Changing a nanobody against glycine cleavage system protein R

A methionine, with its flexible, greasy side chain, sits in a loop of the site studied here, close to strands that mix acidic and nonpolar residues. The target is glycine cleavage system protein R from Propionibacteriaceae, or possibly one domain of it, and the binder is a nanobody. Nothing here is measured in a lab: the structures and the verdict on every change are computed.

Target sequence: MAHLILTLIGEDRPGLVQSVAEVVSAHAGNWERSQLAHLAGQFAGLVEVGVDNDQADDLVAALRGLEGLEVTLRTGRATEAPPPARRIVLDLVGNDRLGIVADVTSALAARGANIERLETTTEEAPMAGGSIFRARVEASVVDRAELADLTQALEDLAGELMVDLEVTDADPDSLL

Starting nanobody: EVQLVESGGGLVQAGGSLRLSCVASGIDIDKKLLAWYRQPPGNERDWVATIFGDKTEYADSVKGRFTVSRDNAKNTLYLQMNSLEPEDTATYYCWDPRNRIWGQGTLVTVSS

Predicted complex (target, then binder):
């Protein structure tokens, strides 16, 4: 069995995900993990599909035949999940300014945190208030000692950036 | 659930002072980003002031006359308004951008 990692991007339209799912099913593919989003008129994301090795090339060819969709393939083997890392969620809100994502992600990287999901938006503040930036970061930290240092660094950074930051430990056992 | 309740509005003569309160529930306001807005009659809401942790910013039209502060023990945001002018007549709202929550507002009327 092959595990295909597909990236896809194309203009969003009704039935696009259905068309992809139908192609996967027609090749006896198992739709496993996926993260997909519509953003600014584009539909994009990652899909993991399990499929027999003898069907993999035909599946990819069929996906690439879908109108208006760009598909990139990675093949790989299933790997064991690493031991659970401490998971955290960052929620930040503040005035939009250049460099917030870079600063936050640099603080995470410096302390060995892996970003699992990052979602950002900007919205106009009500009337003459400028723009509000929001970010939700889901990250994992392998070393528990690094978590305390990371939390302090993020709080310091929030003060410098003048953002409202909440850090939540997403592991239920860590609700101490 | 987050709620913001403004109070302290009323009728005041030009040159007077008034202090507005915004009592929060469902959140701890310590170090939160919170703001005051106002809506003059027949107009859209205008930004008045923002507080970020220990720092404050003000619209030019109120700078030097208005002061934002918070009392963490009472979970309350304040707007101290001095040297009021008829142009300050508006419904005043507090706003929590994190939760996208507005208060119901408190009316301030400044008579000439």
């Amino acid at each position: 069995m092959a595990h295909l990692i597909l990236t896809l991007i194309g203009e969003d339209r009704p039935g696009l995900v259905q068309s992809v799912a139908e192609v996967v099913s027609a090749h006896a593919g198992n739709w496993e993990r996926s993260q997909l989003a519509h953003l600014a008129g584009q539909f994009a994301g990652l899909v993991e599909v399990g499929v027999d090795n003898d069907q993999a090339d035909d599946l990819v060819a069929a996906l690439r035949g879908l109108e208006g969709l760009e598909v990139t393939l990675r093949t790989g083997r299933a790997t064991e999940a690493p031991p659970p890392a401490r998971r955290i969620v960052l929620d930040l809100v503040g005035n939009d300014r250049l460099g917030i994502v870079a600063d936050v992600t640099s603080a995470l990287a410096a302390r060995g945190a892996n970003i699992e999901r990052l979602e950002t938006t900007t919205e106009e503040a009500p009337m003459a208030g400028g723009s509000i930036f929001r970010a939700r970061v889901e990250a994992s930290v392998v070393d528990r000692a690094e978590l305390a240092d990371l939390t302090q660094a993020l709080e310091d950074l929030a003060g410098e950036l003048m953002v409202d930051l909440e850090v939540t430990d997403a592991d239920p056992d860590s609700l101490l | 659930e987050v709620q913001l309740v403004e109070s302290g509005g009323g009728l005041v003569q030009a040159g007077g002072s008034l202090r507005l309160s915004c009592v929060a529930s469902g959140i701890d306001i310590d170090k939160k980003l919170l703001a005051w807005y106002r809506q003059p009659p027949g107009n859209e809401r205008d930004w008045v002031a923002t507080i970020f942790g220990d720092k404050t910013e003000y619209a030019d039209s109120v700078k030097g006359r208005f002061t934002v502060s918070r009392d963490n023990a009472k979970n309350t945001l304040y707007l101290q308004m001095n040297s009021l002018e008829p142009e300050d007549t508006a419904t005043y709202y507090c706003w929590d951008p994190r939760n996208r929550i507005w208060g119901q507002g408190t009316l301030v009327t400044v008579s000439s």

Residues are numbered sequentially along each chain, without an antibody numbering scheme. At the start, the nanobody's CDR3 loop lies against target strand residues including Val93 and Arg134, CDR1 meets target Asp164 and Glu166, and CDR2 touches target Met162. Every change is made in the nanobody, and each candidate is built from and compared with the working design, the best so far.

What happens with Arg98Thr, in CDR3? Result: the candidate is a poorer predicted binder. Arg98 forms salt bridges with target Asp164 and Glu166, hydrogen bonds to the backbone of target Asp91 and Asp164, and lies against target Val93. Threonine is probably too short to cover this stretch, although its placement is too uncertain to show new contacts. Arg98 stays.

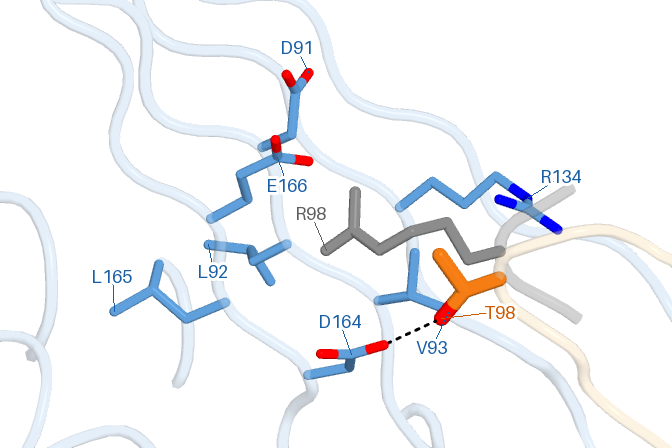
Arg98Thr near target Asp91, Val93, Asp164 and Glu166, with the old side chain gray, the new one orange and target residues blue. These views use one predicted model apiece and draw its polar contacts as dashes; the discussion ignores those that don't recur across predictions.

How does Arg98Lys fare? Result: the modelled interaction gets weaker, and the change is dropped. Lysine keeps the positive charge but lacks arginine's flat, many-donor tip, and no reliable arrangement emerges. Charge alone appears insufficient to replace arginine's packing and hydrogen bonds along the target strands.

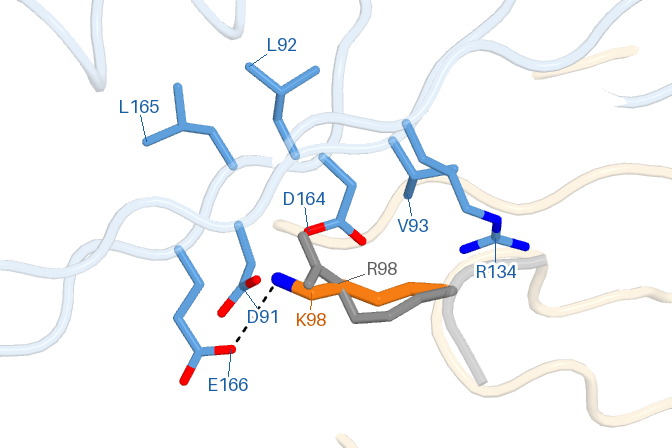
Arg98Lys beside target Val93, Asp164 and Glu166.

What about Leu33Tyr in CDR1 together with Arg98Tyr? Result: this is a far poorer predicted binder, and both changes are discarded. Leu33 originally rests against target Gly94 and Asp164, next to the surface Arg98 covers. Neither tyrosine can be placed with confidence. Two rigid rings may crowd these strands, but their effects cannot be separated.

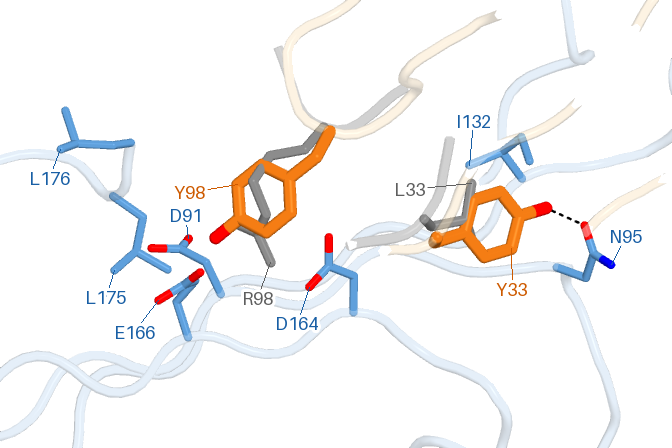
Leu33Tyr and Arg98Tyr with target Asp91, Asn95, Ile132, Asp164 and Glu166.

What does Phe52Val do in CDR2? Result: the modelled interaction gets stronger, and Val52 joins the working design. Both side chains touch target Met162. With valine, nanobody Thr50 also reaches that methionine, while nanobody Tyr37 loses contact with target Pro126. A smaller residue plausibly lets CDR2 settle more comfortably against the target loop.

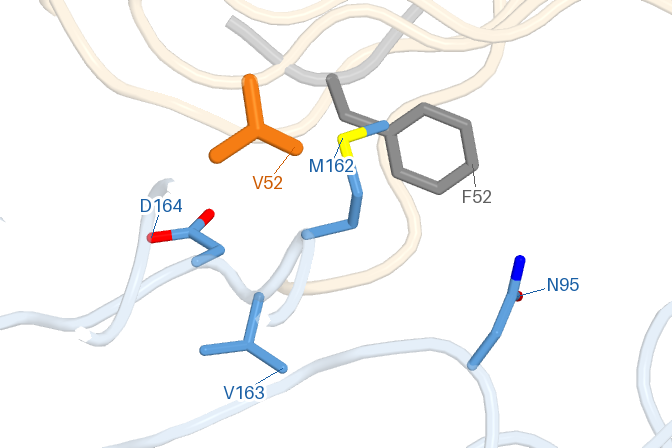
Phe52Val near target Met162, Val163 and Asp164.

How do Lys32Tyr in CDR1 and Trp95Tyr in CDR3 do together? Result: they give a poorer predicted binder and are not kept. Lys32 loses its salt bridge with target Glu166, and Tyr32 only grazes target Asp164. Trp95 rests on target Pro126, whereas Tyr95 merely brushes target Glu123 and Arg134. Nanobody Arg98 also gives up its contact with target Val93. The lost charge pair may matter, but this candidate isolates neither change.

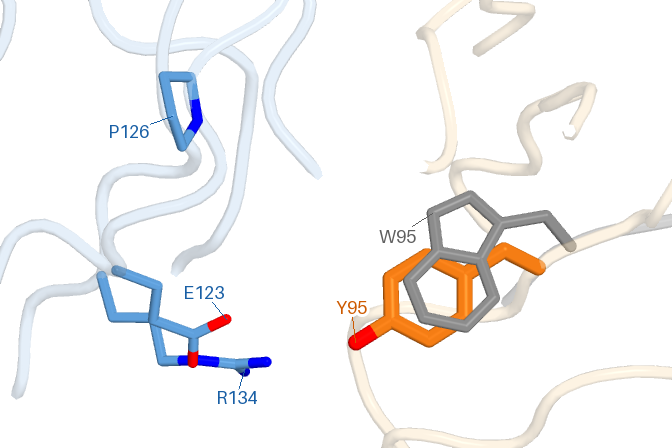
Trp95Tyr among target Glu123, Pro126 and Arg134.

What follows from Lys55Ser, in CDR2? Result: predicted binding is about the same, so Lys55 remains. Lysine lies along target Gly159 and Met162. Serine keeps the methionine contact and hydrogen bonds to the glycine's backbone, which suggests that neither length nor charge is needed here.

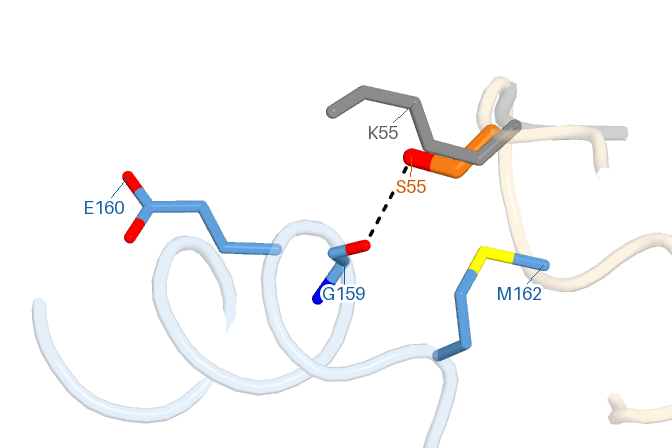
Lys55Ser beside target Gly159, Glu160 and Met162.

Does Val52Ser make a difference? Result: the modelled interaction holds level, and Val52 stays. Serine still touches target Met162 and adds a hydrogen bond to the backbone of target Val163. Elsewhere, nanobody Lys32 gains a salt bridge with target Asp164, while nanobody Leu33 loses its backbone hydrogen bond to that residue. Small size seems to count for more than greasiness at position 52.

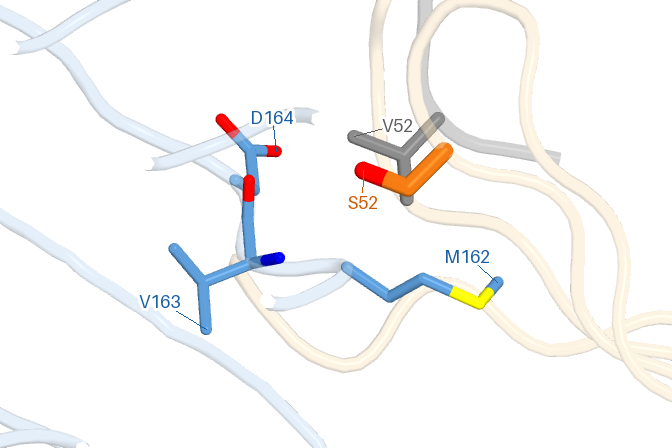
Val52Ser next to target Met162, Val163 and Asp164.

What is the effect of Lys55Met? Result: the candidate is neither a better nor a poorer predicted binder, and it is set aside. Methionine keeps lysine's contact with target Met162 but not the one with target Gly159. Pairing two nonpolar side chains brings no evident benefit at this apparently tolerant position.

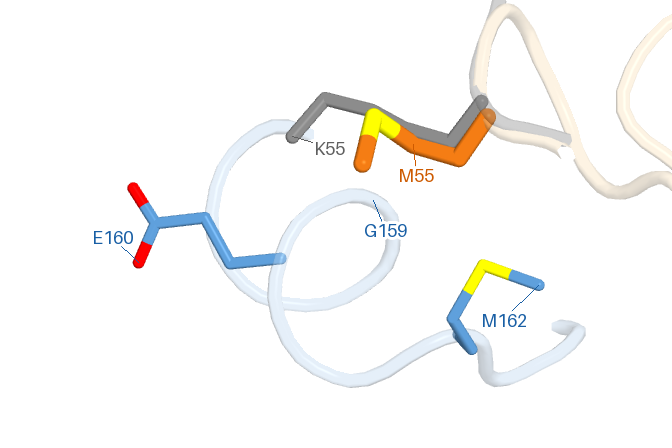
Lys55Met near target Gly159, Glu160 and Met162.

What comes of Lys32Asp combined with Arg100Lys in CDR3? Result: the modelled interaction weakens, and neither change is carried forward. Asp32 replaces the salt bridge to target Glu166 with a negative charge close to target Asp164. Lys100 loses arginine's salt bridge with target Glu123 and remains near the like-charged target Arg134. Repulsion at the acidic strand is a likely cost, though either change could contribute.

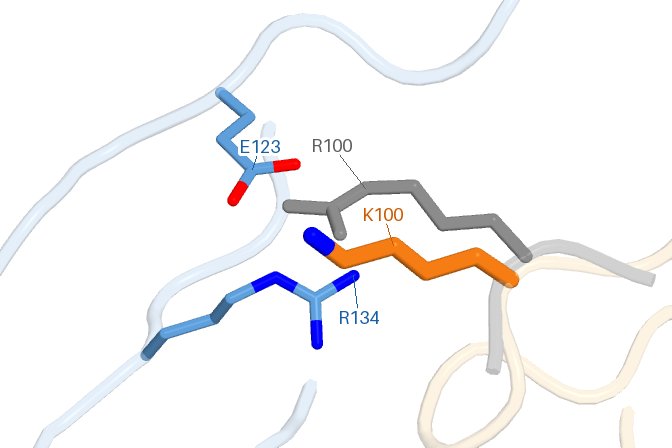
Arg100Lys with target Glu123 and Arg134.

Where does Leu33Arg lead? Result: predicted binding is essentially unchanged, so Leu33 is retained. Leucine touches target Asp164 and hydrogen bonds to it through its own backbone. Arginine still touches Asp164, reaches target Val163, and hydrogen bonds to target Asn95 and the backbone of target Met162. Meanwhile nanobody Glu57 loses a salt bridge with target Arg97, so gains and losses may cancel.

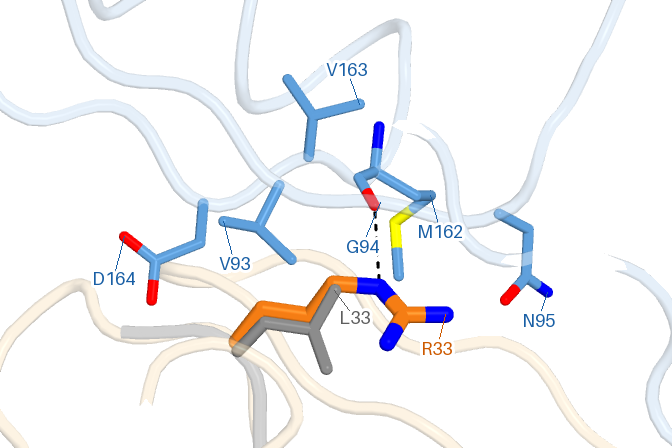
Leu33Arg among target Asn95, Met162, Val163 and Asp164.

What happens with Arg100Gly? Result: the modelled interaction stays much as it is, and the working design keeps Arg100. Glycine makes no lasting contact with the target, giving up both the salt bridge to target Glu123 and the closeness to positive target Arg134. That attraction and repulsion may roughly offset each other.

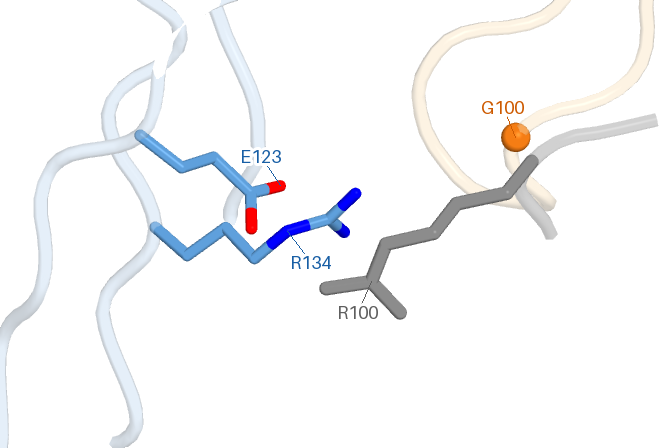
Arg100Gly beside target Glu123 and Arg134.

How does Glu57Asp in CDR2 fare alongside Arg100Tyr? Result: the candidate is a comparable predicted binder and is not adopted. The shorter Asp57 loses the salt bridge with target Arg97 and touches target Met162. Tyr100 replaces arginine's charge interactions with packing and hydrogen bonds to both target Glu123 and Arg134, while nanobody Arg98 loses its backbone hydrogen bond to Arg134. Both effects could be small, or they could cancel.

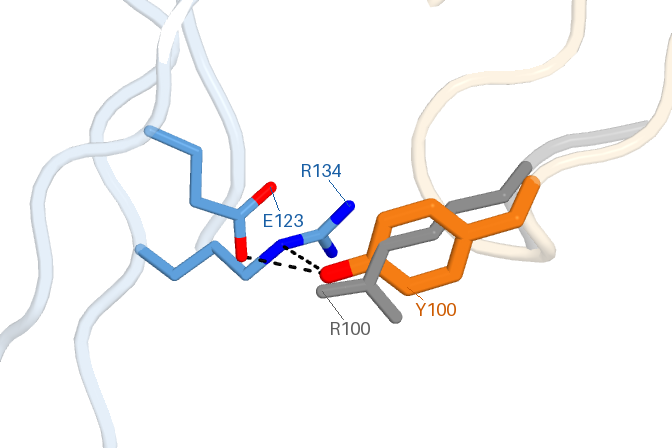
Arg100Tyr with target Glu123 and Arg134.

What does Trp95Val do? Result: there is no real shift in the modelled interaction, and Trp95 stays. Valine loses the ring's contact with target Pro126 and finds no steady partner. New contacts, including nanobody Leu33 with target Gly94 and nanobody Trp47 with target Gly129, may compensate. The large ring looks dispensable.

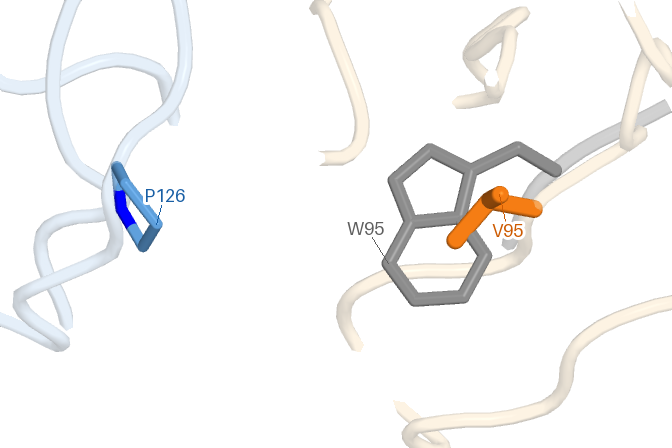
Trp95Val near target Pro126.

What about Gly53Arg, in CDR2? Result: this is a better predicted binder and becomes the working design. Glycine has no stable target contact, whereas arginine reaches a target helix, forming a salt bridge with Glu155 and lying against Ala158. Nanobody Val52 also picks up target Val163. The gain plausibly comes from extending the interface onto the helix.

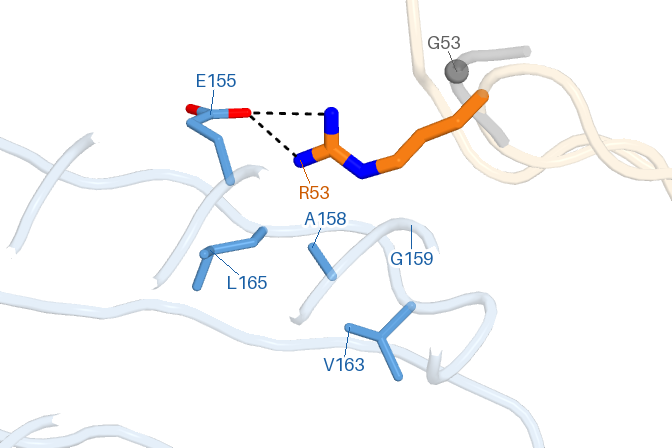
Gly53Arg with target Glu155, Ala158, Gly159 and Val163.

How does Arg53Tyr compare? Result: the modelled interaction is about as strong, so Arg53 remains. Tyrosine gives up the salt bridge with target Glu155 but lies across target Ala158 and Gly159, whose small size leaves room for a ring. Covering this part of the helix therefore seems to matter more than charge specifically.

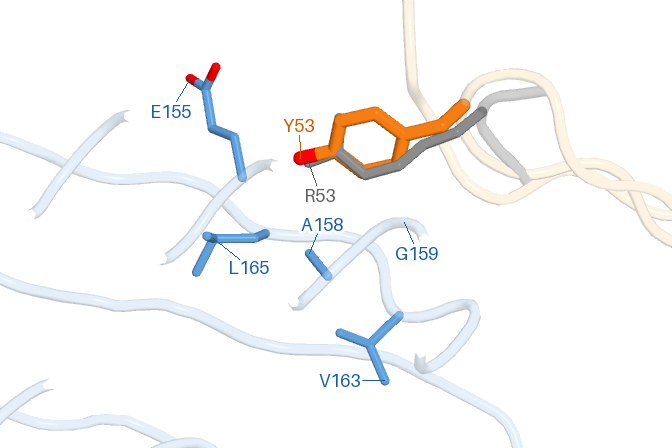
Arg53Tyr beside target Glu155, Ala158 and Gly159.

What does Lys32Tyr do on its own? Result: the modelled interaction gets weaker, and Lys32 is kept. Tyrosine touches target Asp164 and replaces the salt bridge to target Glu166 with a hydrogen bond, while nanobody Val52 loses target Val163. A neutral hydroxyl appears to be a poor substitute for positive charge here, consistent with both earlier candidates that replace Lys32.

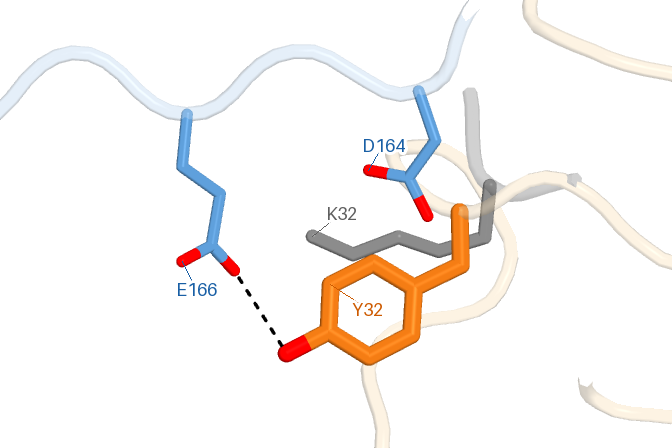
Lys32Tyr next to target Asp164 and Glu166.

What is the effect of Arg100Gln? Result: predicted binding barely moves, and the change is left out. Arginine pairs with target Glu123 and lies against target Arg134, whereas neutral glutamine only skims Arg134. As with glycine, the lost contacts appear to contribute little overall.

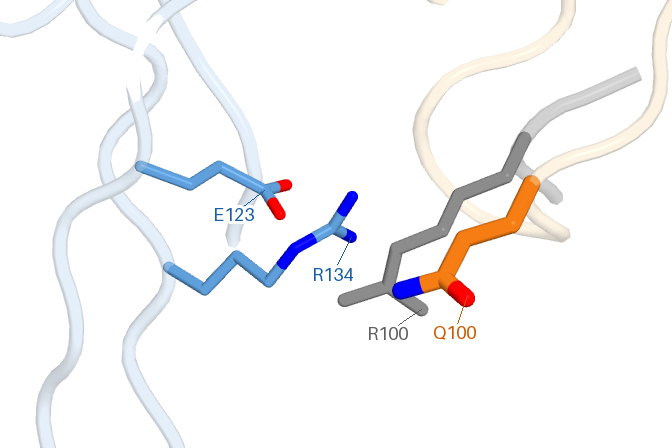
Arg100Gln near target Glu123 and Arg134.

How do Pro97Ala and Arg98Met, both in CDR3, fare together? Result: the candidate is a better predicted binder, and both changes are kept. Ala97 preserves proline's backbone hydrogen bond to target Arg134 and touches target Val93. Met98 gives up arginine's salt bridges and hydrogen bonds but lies along target Asp91, Leu92, Val93, Asp164, Leu165 and Glu166. Nanobody Lys32 gains a salt bridge with target Asp164. An unbranched, nonpolar chain may suit the surface between these strands, and removing proline may let the loop adjust, but neither change is tested alone.

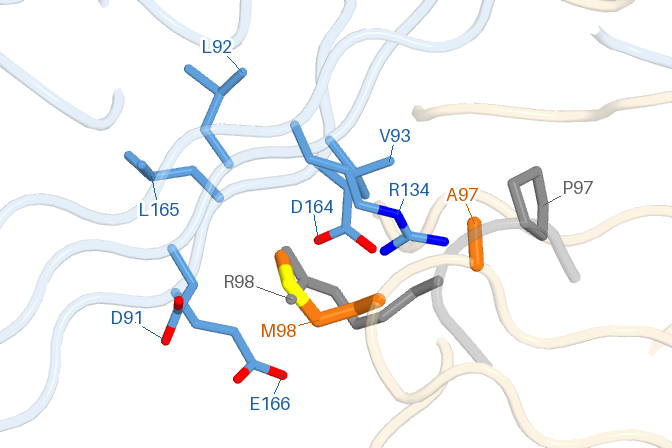
Pro97Ala and Arg98Met with target Asp91, Leu92, Val93, Arg134, Asp164, Leu165 and Glu166.

The best design overall carries Phe52Val, Gly53Arg, Pro97Ala and Arg98Met. It is a far better predicted binder than the starting nanobody, although its modelled interface is only moderately certain.

Final nanobody: EVQLVESGGGLVQAGGSLRLSCVASGIDIDKKLLAWYRQPPGNERDWVATIVRDKTEYADSVKGRFTVSRDNAKNTLYLQMNSLEPEDTATYYCWDAMNRIWGQGTLVTVSS

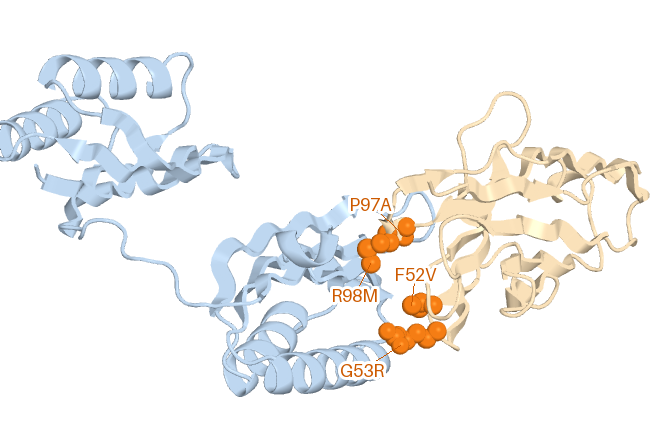
The whole final complex, with the target pale blue, the nanobody pale orange and the side chains that differ from the start as orange spheres.

For this target, the predictions favor covering the strands at Asp91 to Val93 and Asp164 to Glu166 with a long, flexible side chain at nanobody position 98. Methionine, together with Ala97 and its backbone hydrogen bond to target Arg134, does best, followed by the original Pro97 and Arg98. They favor a positive lysine at nanobody position 32, facing target Asp164 and Glu166. In CDR2 they favor a small residue at 52, valine or serine, near target Met162 and Val163, and a large one at 53, arginine or tyrosine, against the target helix at Ala158.

Nanobody positions 55, 95 and 100 look more forgiving, and 33 accepts leucine or arginine. The predictions argue against threonine or lysine at 98 with Pro97 in place, tyrosines at 33 and 98 together, a bulky ring at 52, glycine at 53, and any loss of the positive charge at 32.